# Designing a helical minibinder for a greasy patch with polar edges on a STAS/SEC14 domain

The target here is a bacterial STAS/SEC14 domain-containing protein, and the chemical problem is a mixed surface. Its binding site offers leucine, isoleucine and valine side chains that want to be buried, but glutamines, tyrosines, a histidine and a glutamate sit among them. A binder has to cover the greasy part without stranding the polar groups. No experiment stands behind any of this: the structures and the effects on binding are all computed.

Target sequence: MTLPADIEFHEDIHLFIYRPSGLMDQASVSRAVSVLADHEAKLKEPFNRFSDTSAIDRVELNYQYVIQVSLYRVLTYADRPPVKSAILTTDSTIGHYFQLHAIITEDSPINVRIFRERQDAAKWLGVPLERLVENSSRATDETGNQTKKDLLLRSDETST

Starting binder, 87 residues: QKKEKKFLKRLGKFFGDEEEAKKLYKLLKKIKKAFEKFGKSVFKIIFSNDNSSDNADKFLKMMDEAFEELEEPFEEFIRLYEKKFKK

Modelled complex:
Amino acid sequence: MTLPADIEFHEDIHLFIYRPSGLMDQASVSRAVSVLADHEAKLKEPFNRFSDTSAIDRVELNYQYVIQVSLYRVLTYADRPPVKSAILTTDSTIGHYFQLHAIITEDSPINVRIFRERQDAAKWLGVPLERLVENSSRATDETGNQTKKDLLLRSDETST
Amino acid sequence: QKKEKKFLKRLGKFFGDEEEAKKLYKLLKKIKKAFEKFGKSVFKIIFSNDNSSDNADKFLKMMDEAFEELEEPFEEFIRLYEKKFKK
Repeated sequence: MTLPADIEFHEDIHLFIYRPSGLMDQASVSRAVSVLADHEAKLKEPFNRFSDTSAIDRVELNYQYVIQVSLYRVLTYADRPPVKSAILTTDSTIGHYFQLHAIITEDSPINVRIFRERQDAAKWLGVPLERLVENSSRATDETGNQTKKDLLLRSDETST
Repeated sequence: QKKEKKFLKRLGKFFGDEEEAKKLYKLLKKIKKAFEKFGKSVFKIIFSNDNSSDNADKFLKMMDEAFEELEEPFEEFIRLYEKKFKK
């Protein structure tokens, strides 16, 4: 029910965001994949994915795990509408795991691309760049009154 | 087929060796086909009887048991892929 702190789902733009930090290991990846698969099972509309790995300090993965978990994604999403999975990485030691993931998923409805710049990922996903920036403190500025929340609340209560 | 040819070109460009790219592609197709066969059976059982919160872990454990038949092509795929990054 409650999303982990490193996962956001933005229903208005149909986007699942994953922002791991620190250590990326099998447990953390498997947890994120399970949450993603749960959303796929429960939500009727397809959604895109953005994985921001710029805050990862260390990786404890192996290629067998990456192949296995990638095949799990291919099998669980085999007959579903095409979606985009953008992965932001600036570290080549992390990047080769994501390149392997992209290779494994090549003929699936999940289109994986790796980006070095957040702006390029936003353009490919078709979303505003600010939606991909981790900016919760600015979004909750006391003088700004959490503008996103205000818009959602007004939409829910005043739309007819 | 056009999608396959494009993929092979990207893979060959990435590895700098067209023959190695073809080997990797063949291994990948073999692995994917076998995973699809085993995974469809396991997937059907898991998703018809369980909630989705731990299904990835269950799937991975069951596929580990099935890997005995895939171990050789799996390890060969990894060896070829690793060459790119060990230089």

The binder has three helices. Helices 1 and 2 lie near the target's Ile103, Ile104 and Glu106, and helix 2 also reaches Leu71 and Thr76. Helix 3 runs along Tyr63, Gln64, Ile67, Gln68 and Tyr72, with its far end near His96 and Leu100. Each mutant below is compared with the parent sequence, meaning the best design up to that point.

## R10K and K32L

Binder Arg10, on helix 1, forms a salt bridge with target Glu106. Binder Lys32, on helix 2, lies against Leu71 and Ile104, and its side chain hydrogen-bonds to the backbone of Ile104. R10K keeps the positive charge, while K32L swaps a charged chain for a greasy one.

The model suggests that R10K with K32L leaves affinity for the target far lower than before, so the parent sequence stays. The mutant has no reliably predicted binding mode, so its contacts can't be read. A likely factor is that leucine cannot replace lysine's hydrogen bond, though the pair doesn't separate the two effects.

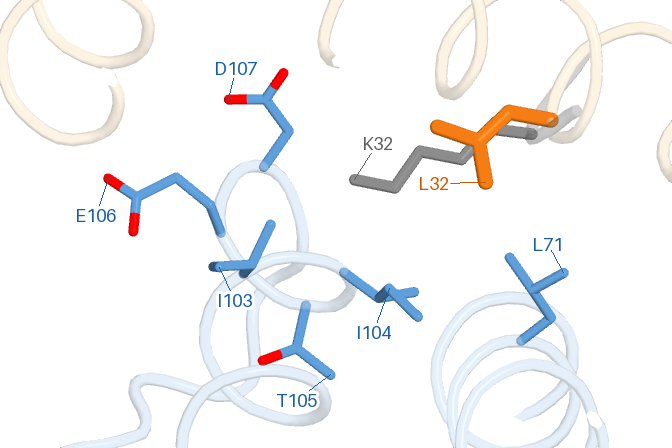
K32L in close-up, with the old side chain in gray, the new one in orange and target residues including Leu71, Ile104 and Glu106 in blue. Only one of the repeated predictions is pictured each time, with dashes for its possible hydrogen bonds; some don't hold up in repeat predictions, and the text doesn't count them.

## L28Y and E82R

Binder Leu28 sits on helix 2 against target Ile104. Binder Glu82, near the end of helix 3, rests on target Tyr63. L28Y brings in a larger ring with a hydroxyl, and E82R reverses a charge.

Under L28Y and E82R, predicted affinity for the target goes down, and neither substitution is kept. The placement of this mutant is uncertain too. Tyrosine's extra size and polarity may suit the spot beside Ile104 poorly, but the charge reversal could equally be responsible.

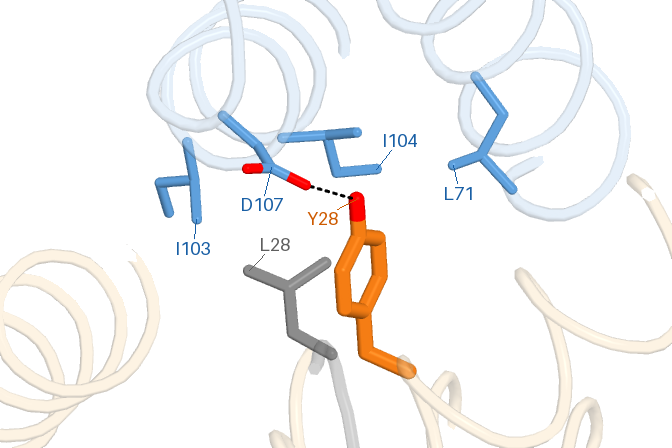
L28Y in close-up, with target residues Leu71, Ile103, Ile104 and Asp107.

## I31F and F77Y

Binder Ile31, on helix 2, makes only marginal contact with target Leu71. Binder Phe77, on helix 3, is buried against Ile67, Leu100 and Ile104. I31F adds bulk, and F77Y adds a single hydroxyl to the ring.

For binding to the target, I31F with F77Y is predicted to be strongly detrimental, and the parent sequence is unchanged. With no dependable pose, the cause has to be inferred: a hydroxyl placed among three aliphatic side chains is probably costly, although I31F may contribute.

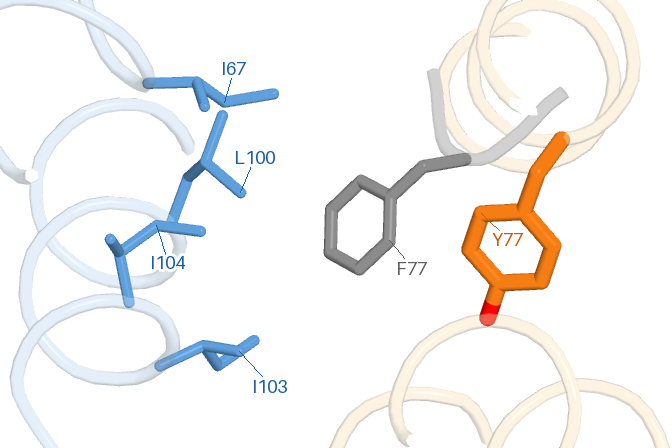
F77Y in close-up, laid onto the earlier design's pose, with target residues Ile67, Leu100, Ile103 and Ile104.

## F74S and F77I

Phe77 changes again, this time to a smaller, non-aromatic residue that is still greasy. Its partner is binder Phe74, one helical turn earlier, which covers target Gln64, Ile67 and Gln68. F74S replaces that ring with a tiny polar side chain.

Entry note: the F74S and F77I variant of this binder is predicted to bind the target far less tightly than the parent sequence, which carries on as it was. No trustworthy contacts emerge for the mutant. Losing two aromatic rings from neighbouring turns plausibly uncovers much of the surface around Ile67.

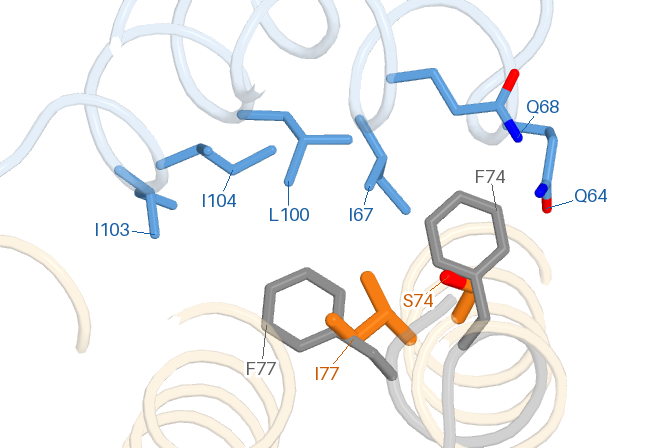
F74S and F77I in close-up, with target residues including Gln64, Ile67, Gln68 and Leu100.

## S52Q and F77I

F77I returns with a different partner. Binder Ser52 lies in the loop before helix 3 and hydrogen-bonds to target Asp38. S52Q keeps a polar group there but makes it longer.

The model suggests that S52Q with F77I leaves affinity for the target far lower than before, and both are dropped. The pose is again unreliable. Isoleucine is greasy but smaller than phenylalanine, so the shared F77I may be leaving space unfilled; it has not been tried alone, however.

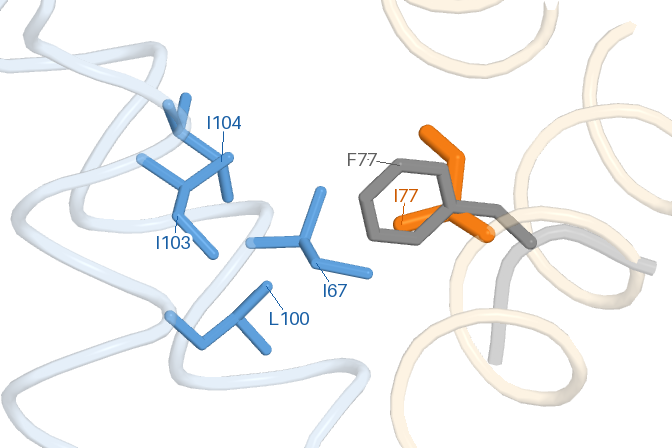
F77I in close-up, with target residues Ile67, Leu100, Ile103 and Ile104.

## F85I

This is a single substitution. Binder Phe85, near the end of helix 3, packs against target His96, and F85I trades the ring for a smaller branched aliphatic chain.

Under F85I, predicted affinity for the target goes up, and Ile85 joins the parent sequence. Ile85 still rests on His96. Elsewhere, binder Phe35 now touches Tyr72 and binder Ala56 touches Ser34. The inference is that this edge position needs a greasy contact but not a full aromatic ring.

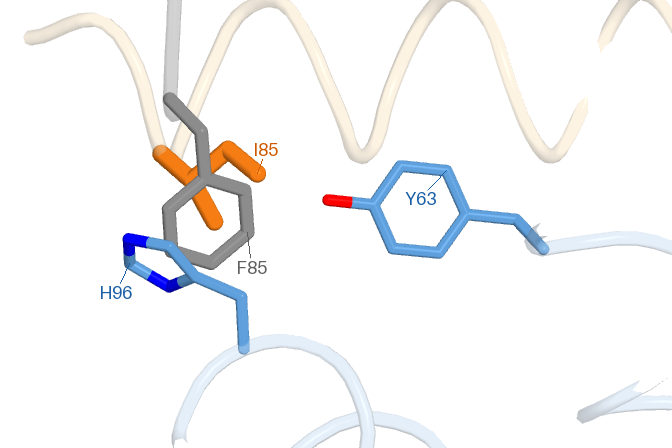
F85I in close-up, with target residues Tyr63 and His96.

## F14I and K40F

Binder Phe14, on helix 1, packs on target Gln99 and Ile103. Binder Lys40, on helix 2, lies along Leu75. F14I removes a ring, and K40F exchanges a charge for one.

For binding to the target, F14I with K40F is predicted to be strongly detrimental, so Phe14 and Lys40 remain. The mutant's interface is not predicted dependably. Isoleucine may cover Gln99 and Ile103 less fully than phenylalanine, but nothing here separates that from the effect of K40F.

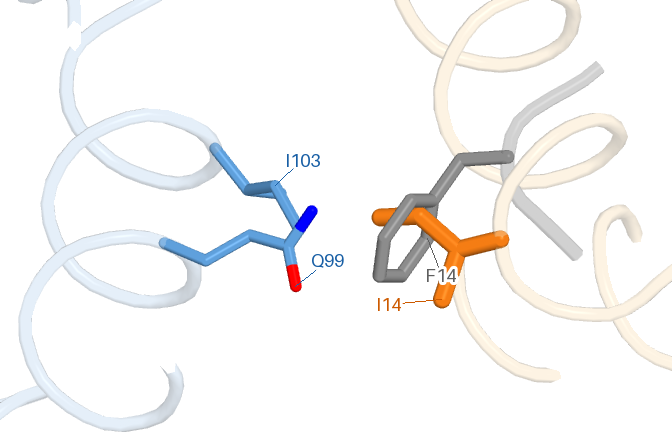
F14I in close-up, with target residues Gln99 and Ile103.

## S53E and D64N

Binder Ser53, in the loop, hydrogen-bonds through its backbone to target Ser34. Binder Asp64, on helix 3, hydrogen-bonds to Gln64 and Gln68. S53E adds a long, charged side chain, while D64N removes a charge and keeps a similar shape.

Entry note: the S53E and D64N variant of this binder is predicted to bind the target less tightly than the parent sequence, which is retained. Asn64 keeps both glutamine hydrogen bonds, whereas Glu53 has no lasting contact. The lost link to Ser34 is the visible difference and may explain the drop.

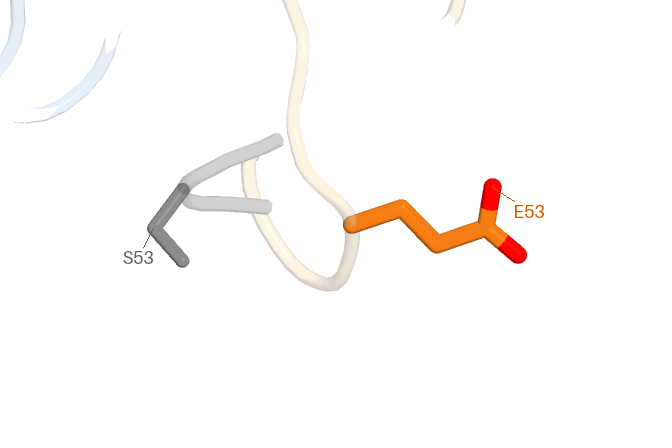
S53E in close-up, with the old binder laid onto the new pose and no target residue close enough to be drawn.

## M63S and D64N

D64N appears again, now beside M63S. Binder Met63, on helix 3, only grazes target Gln68, and serine is both shorter and more polar.

The model suggests that M63S with D64N leaves affinity for the target lower than before, so neither is carried forward. Ser63 still only grazes Gln68, and Asn64 keeps its bond to Gln68 but not the one to Gln64. Ile85 gains Tyr63, while Phe35 loses Tyr72 and the contacts of Ser53 and Ala56 with Ser34 disappear. Those scattered losses fit the result without assigning it to either substitution.

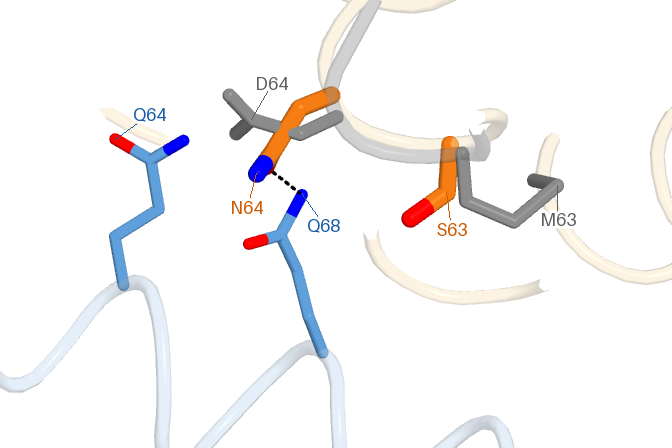
M63S and D64N in close-up, with target residues Gln64 and Gln68.

## L28H and L60G

Leu28, still packed on Ile104, now becomes histidine. Binder Leu60, central on helix 3, covers Tyr65, Gln68, Val69 and Tyr72, and L60G deletes its side chain entirely.

Under L28H and L60G, predicted affinity for the target falls steeply, and the parent sequence stands. No firm pose is available. Glycine has no side chain to cover those four residues, which is a probable cause, though the more polar histidine may add to the damage.

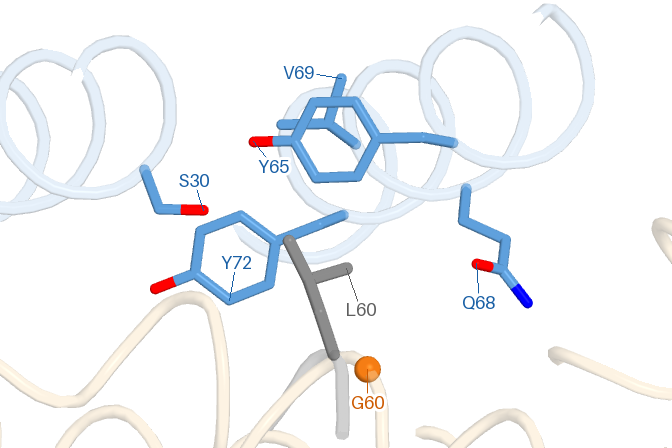
L60G in close-up, laid onto the earlier design's pose, with target residues Ser30, Tyr65, Gln68, Val69 and Tyr72.

## D57E and I85V

Binder Asp57, at the start of helix 3, is only marginally in contact with Ser30 and Ser34. Ile85 is the residue gained earlier, resting on His96. Both substitutions are conservative: D57E adds length, and I85V trims it.

For binding to the target, D57E with I85V is predicted to be detrimental, so Ile85 stays. Val85 keeps its packing on His96 and even adds a backbone hydrogen bond to it, and Lys32 gains Ile104. Against that, Glu57 makes no lasting contact, the contacts of Ser53 and Ala56 with Ser34 vanish, and Phe74 loses Gln64. The contacts don't show which substitution matters.

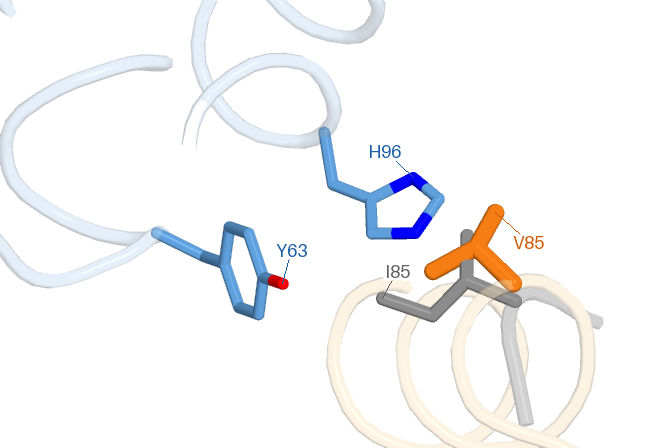
I85V in close-up, with target residues Tyr63 and His96.

## L24F and D64N

Binder Leu24, on helix 2, has no lasting target contact in the parent sequence. L24F enlarges it into a ring. D64N comes along once more, at the position bonded to Gln64 and Gln68.

Entry note: the L24F and D64N variant of this binder is predicted to bind the target more tightly than the parent sequence, and it becomes the new parent. Phe24 now packs on Ile103, as does Phe7, while Phe14 lets go of it. Asn64 merely grazes Gln68, and Phe74 loses that residue. Phenylalanine's extra reach is the likelier source of the gain, but the pair isn't separated.

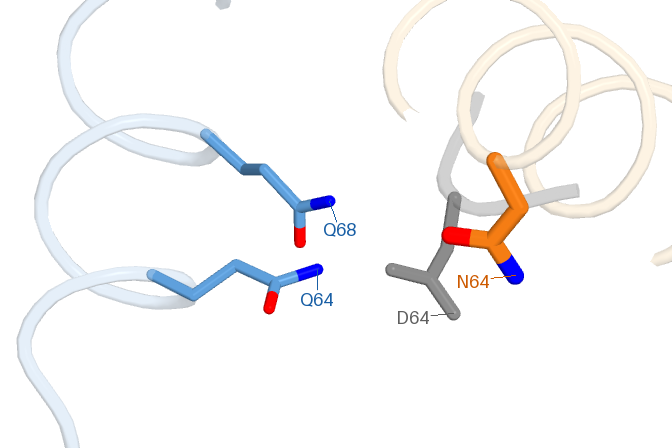
D64N in close-up, with target residues Gln64 and Gln68.

## K32Y and K44D

Lys32 is tested again. It packs on Leu71 and holds the backbone of Ile104 through its side chain. Binder Lys44, further along helix 2, has no lasting contact, and K44D reverses its charge.

The model suggests that K32Y with K44D leaves affinity for the target lower than before, and Lys32 and Lys44 remain. Tyr32 still packs on Leu71 but loses the hydrogen bond to Ile104, a plausible reason for the decline. Asp44 touches nothing lasting either.

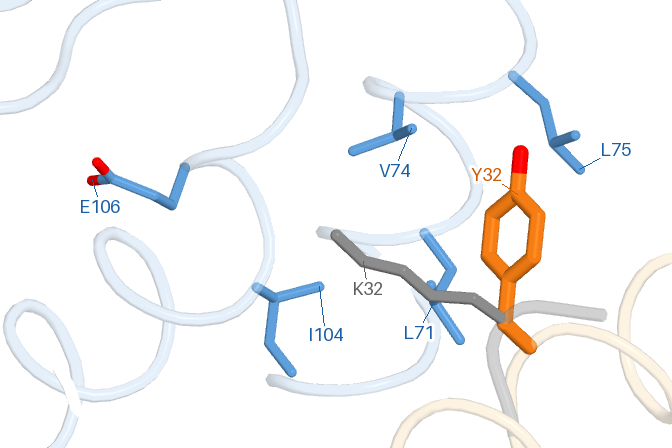
K32Y in close-up, with target residues including Leu71, Leu75, Ile104 and Glu106.

## S52G, S53E, A56L and M63I

Four substitutions arrive together. In the current parent, Ser52, Ser53, Ala56 and Met63 all lack lasting target contacts. S52G removes a side chain, S53E adds a charge, A56L adds greasy bulk, and M63I exchanges a flexible chain for a branched one.

Under this quadruple mutant, predicted affinity for the target goes up, and all four changes are carried forward. Leu56 packs on Ser30, Val33 and Tyr72, and Ile63 packs on Gln68, while Gly52 and Glu53 remain without lasting contacts. The new greasy coverage probably helps, but the individual shares are unknown.

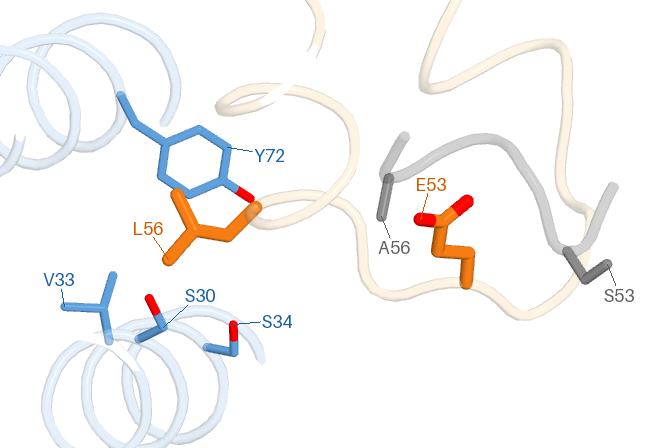
A56L and S53E in close-up, with the old binder laid onto the new pose and target residues Ser30, Val33, Ser34 and Tyr72.

## F43Y, N55Q, I63M and Y81F

Binder Phe43 packs on Tyr72, Leu75 and Thr76; Asn55 grazes Tyr72; and Ile63 sits on Gln68. Binder Tyr81 packs on Tyr63, His96, Gln99, Leu100 and Ile103, and its side chain hydrogen-bonds to the backbone of His96 and Leu100.

For binding to the target, this combination is predicted to be detrimental, and the parent sequence is kept. Gln55 gains a hydrogen bond to Tyr72, and Met63 adds Leu71. However, Tyr43 loses its lasting contacts, and Phe81, without a hydroxyl, loses both backbone hydrogen bonds. Those losses plausibly outweigh the gains.

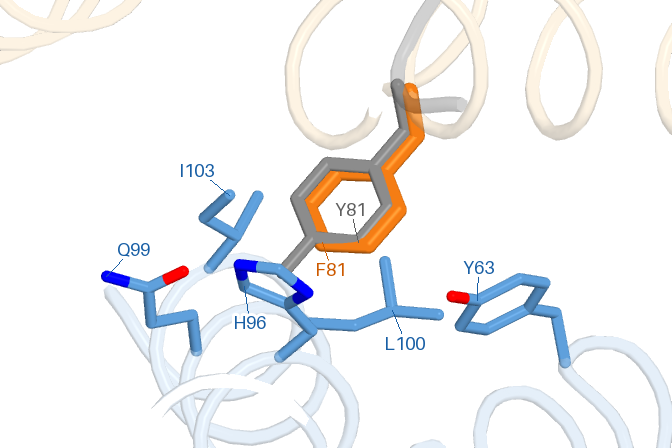
Y81F in close-up, with target residues Tyr63, His96, Gln99, Leu100 and Ile103.

## G39A and F74V

Binder Gly39, on helix 2, just reaches Leu75, and G39A adds one methyl group. Phe74 now packs only on Ile67, and F74V makes it smaller but keeps it greasy.

Entry note: the G39A and F74V variant of this binder is predicted to bind the target more tightly than the parent sequence, and it replaces it. Ala39 and Val74 make only slight contacts. Phe47 gains Tyr72 and Leu75, and Lys32 regains Ile104, while Phe43 loses Tyr72 and Thr76. The direct contacts don't explain the gain; alanine's preference for helices over glycine may contribute.

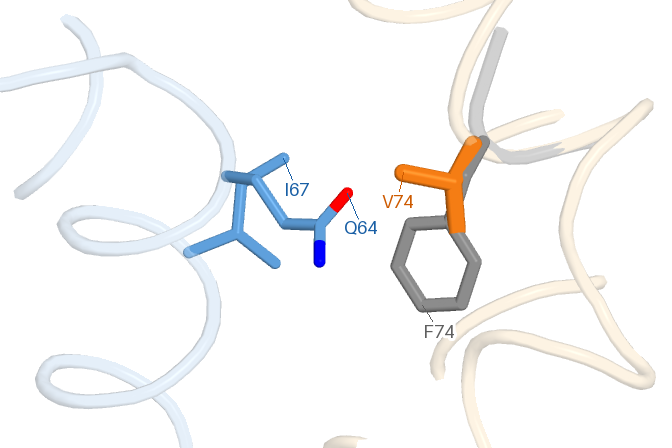
F74V in close-up, with target residues Gln64 and Ile67.

## The resulting design

The last mutant is the best overall, with a predicted affinity far above the starting binder's.

Final binder: QKKEKKFLKRLGKFFGDEEEAKKFYKLLKKIKKAFEKFAKSVFKIIFSNDNGEDNLDKFLKMINEAFEELEEPVEEFIRLYEKKIKK

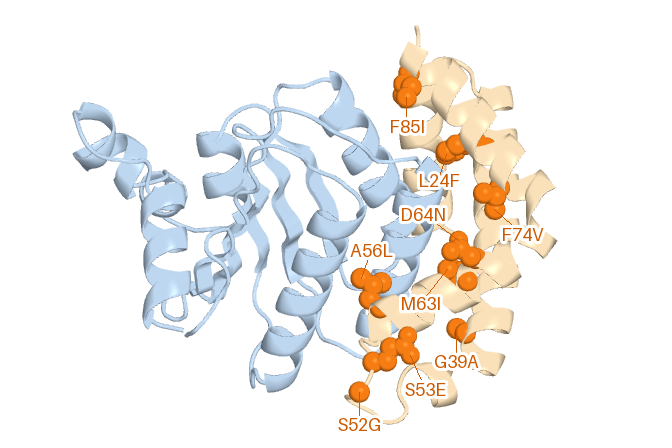
The whole final complex, with the target in pale blue, the binder in pale orange and the side chains that differ from the start shown as orange spheres.

## What this target wants from a binder

The predictions favor a helix 3 that is greasy where it is buried and polar only where a partner waits. Position 77 is best left as phenylalanine: both tyrosine and isoleucine appear only in much weaker mutants, always with a second change. Tyr81 looks valuable for combining a ring with hydrogen bonds to the backbone of His96 and Leu100. Leucine at 56 and isoleucine at 63 add coverage near Tyr72 and Gln68, though they arrived together. Leu60 probably needs to keep its side chain.

At position 85, isoleucine beats phenylalanine in the one clean comparison. Position 74 accepts valine, while serine appears in a much weaker pair. D64N occurs in both weaker and stronger mutants, so it earns no verdict alone, and neither does S53E.

On helix 2, Lys32 deserves protection, since leucine and tyrosine both accompany losses. Phenylalanine at 24 offers a ring to Ile103, while polar replacements for Leu28 look risky. On helix 1, a positive charge at position 10 suits Glu106, although arginine's advantage over lysine is not isolated. The main things to avoid are polar groups buried against Ile67, Leu100 and Ile104, and gaps opened by trimming central greasy side chains.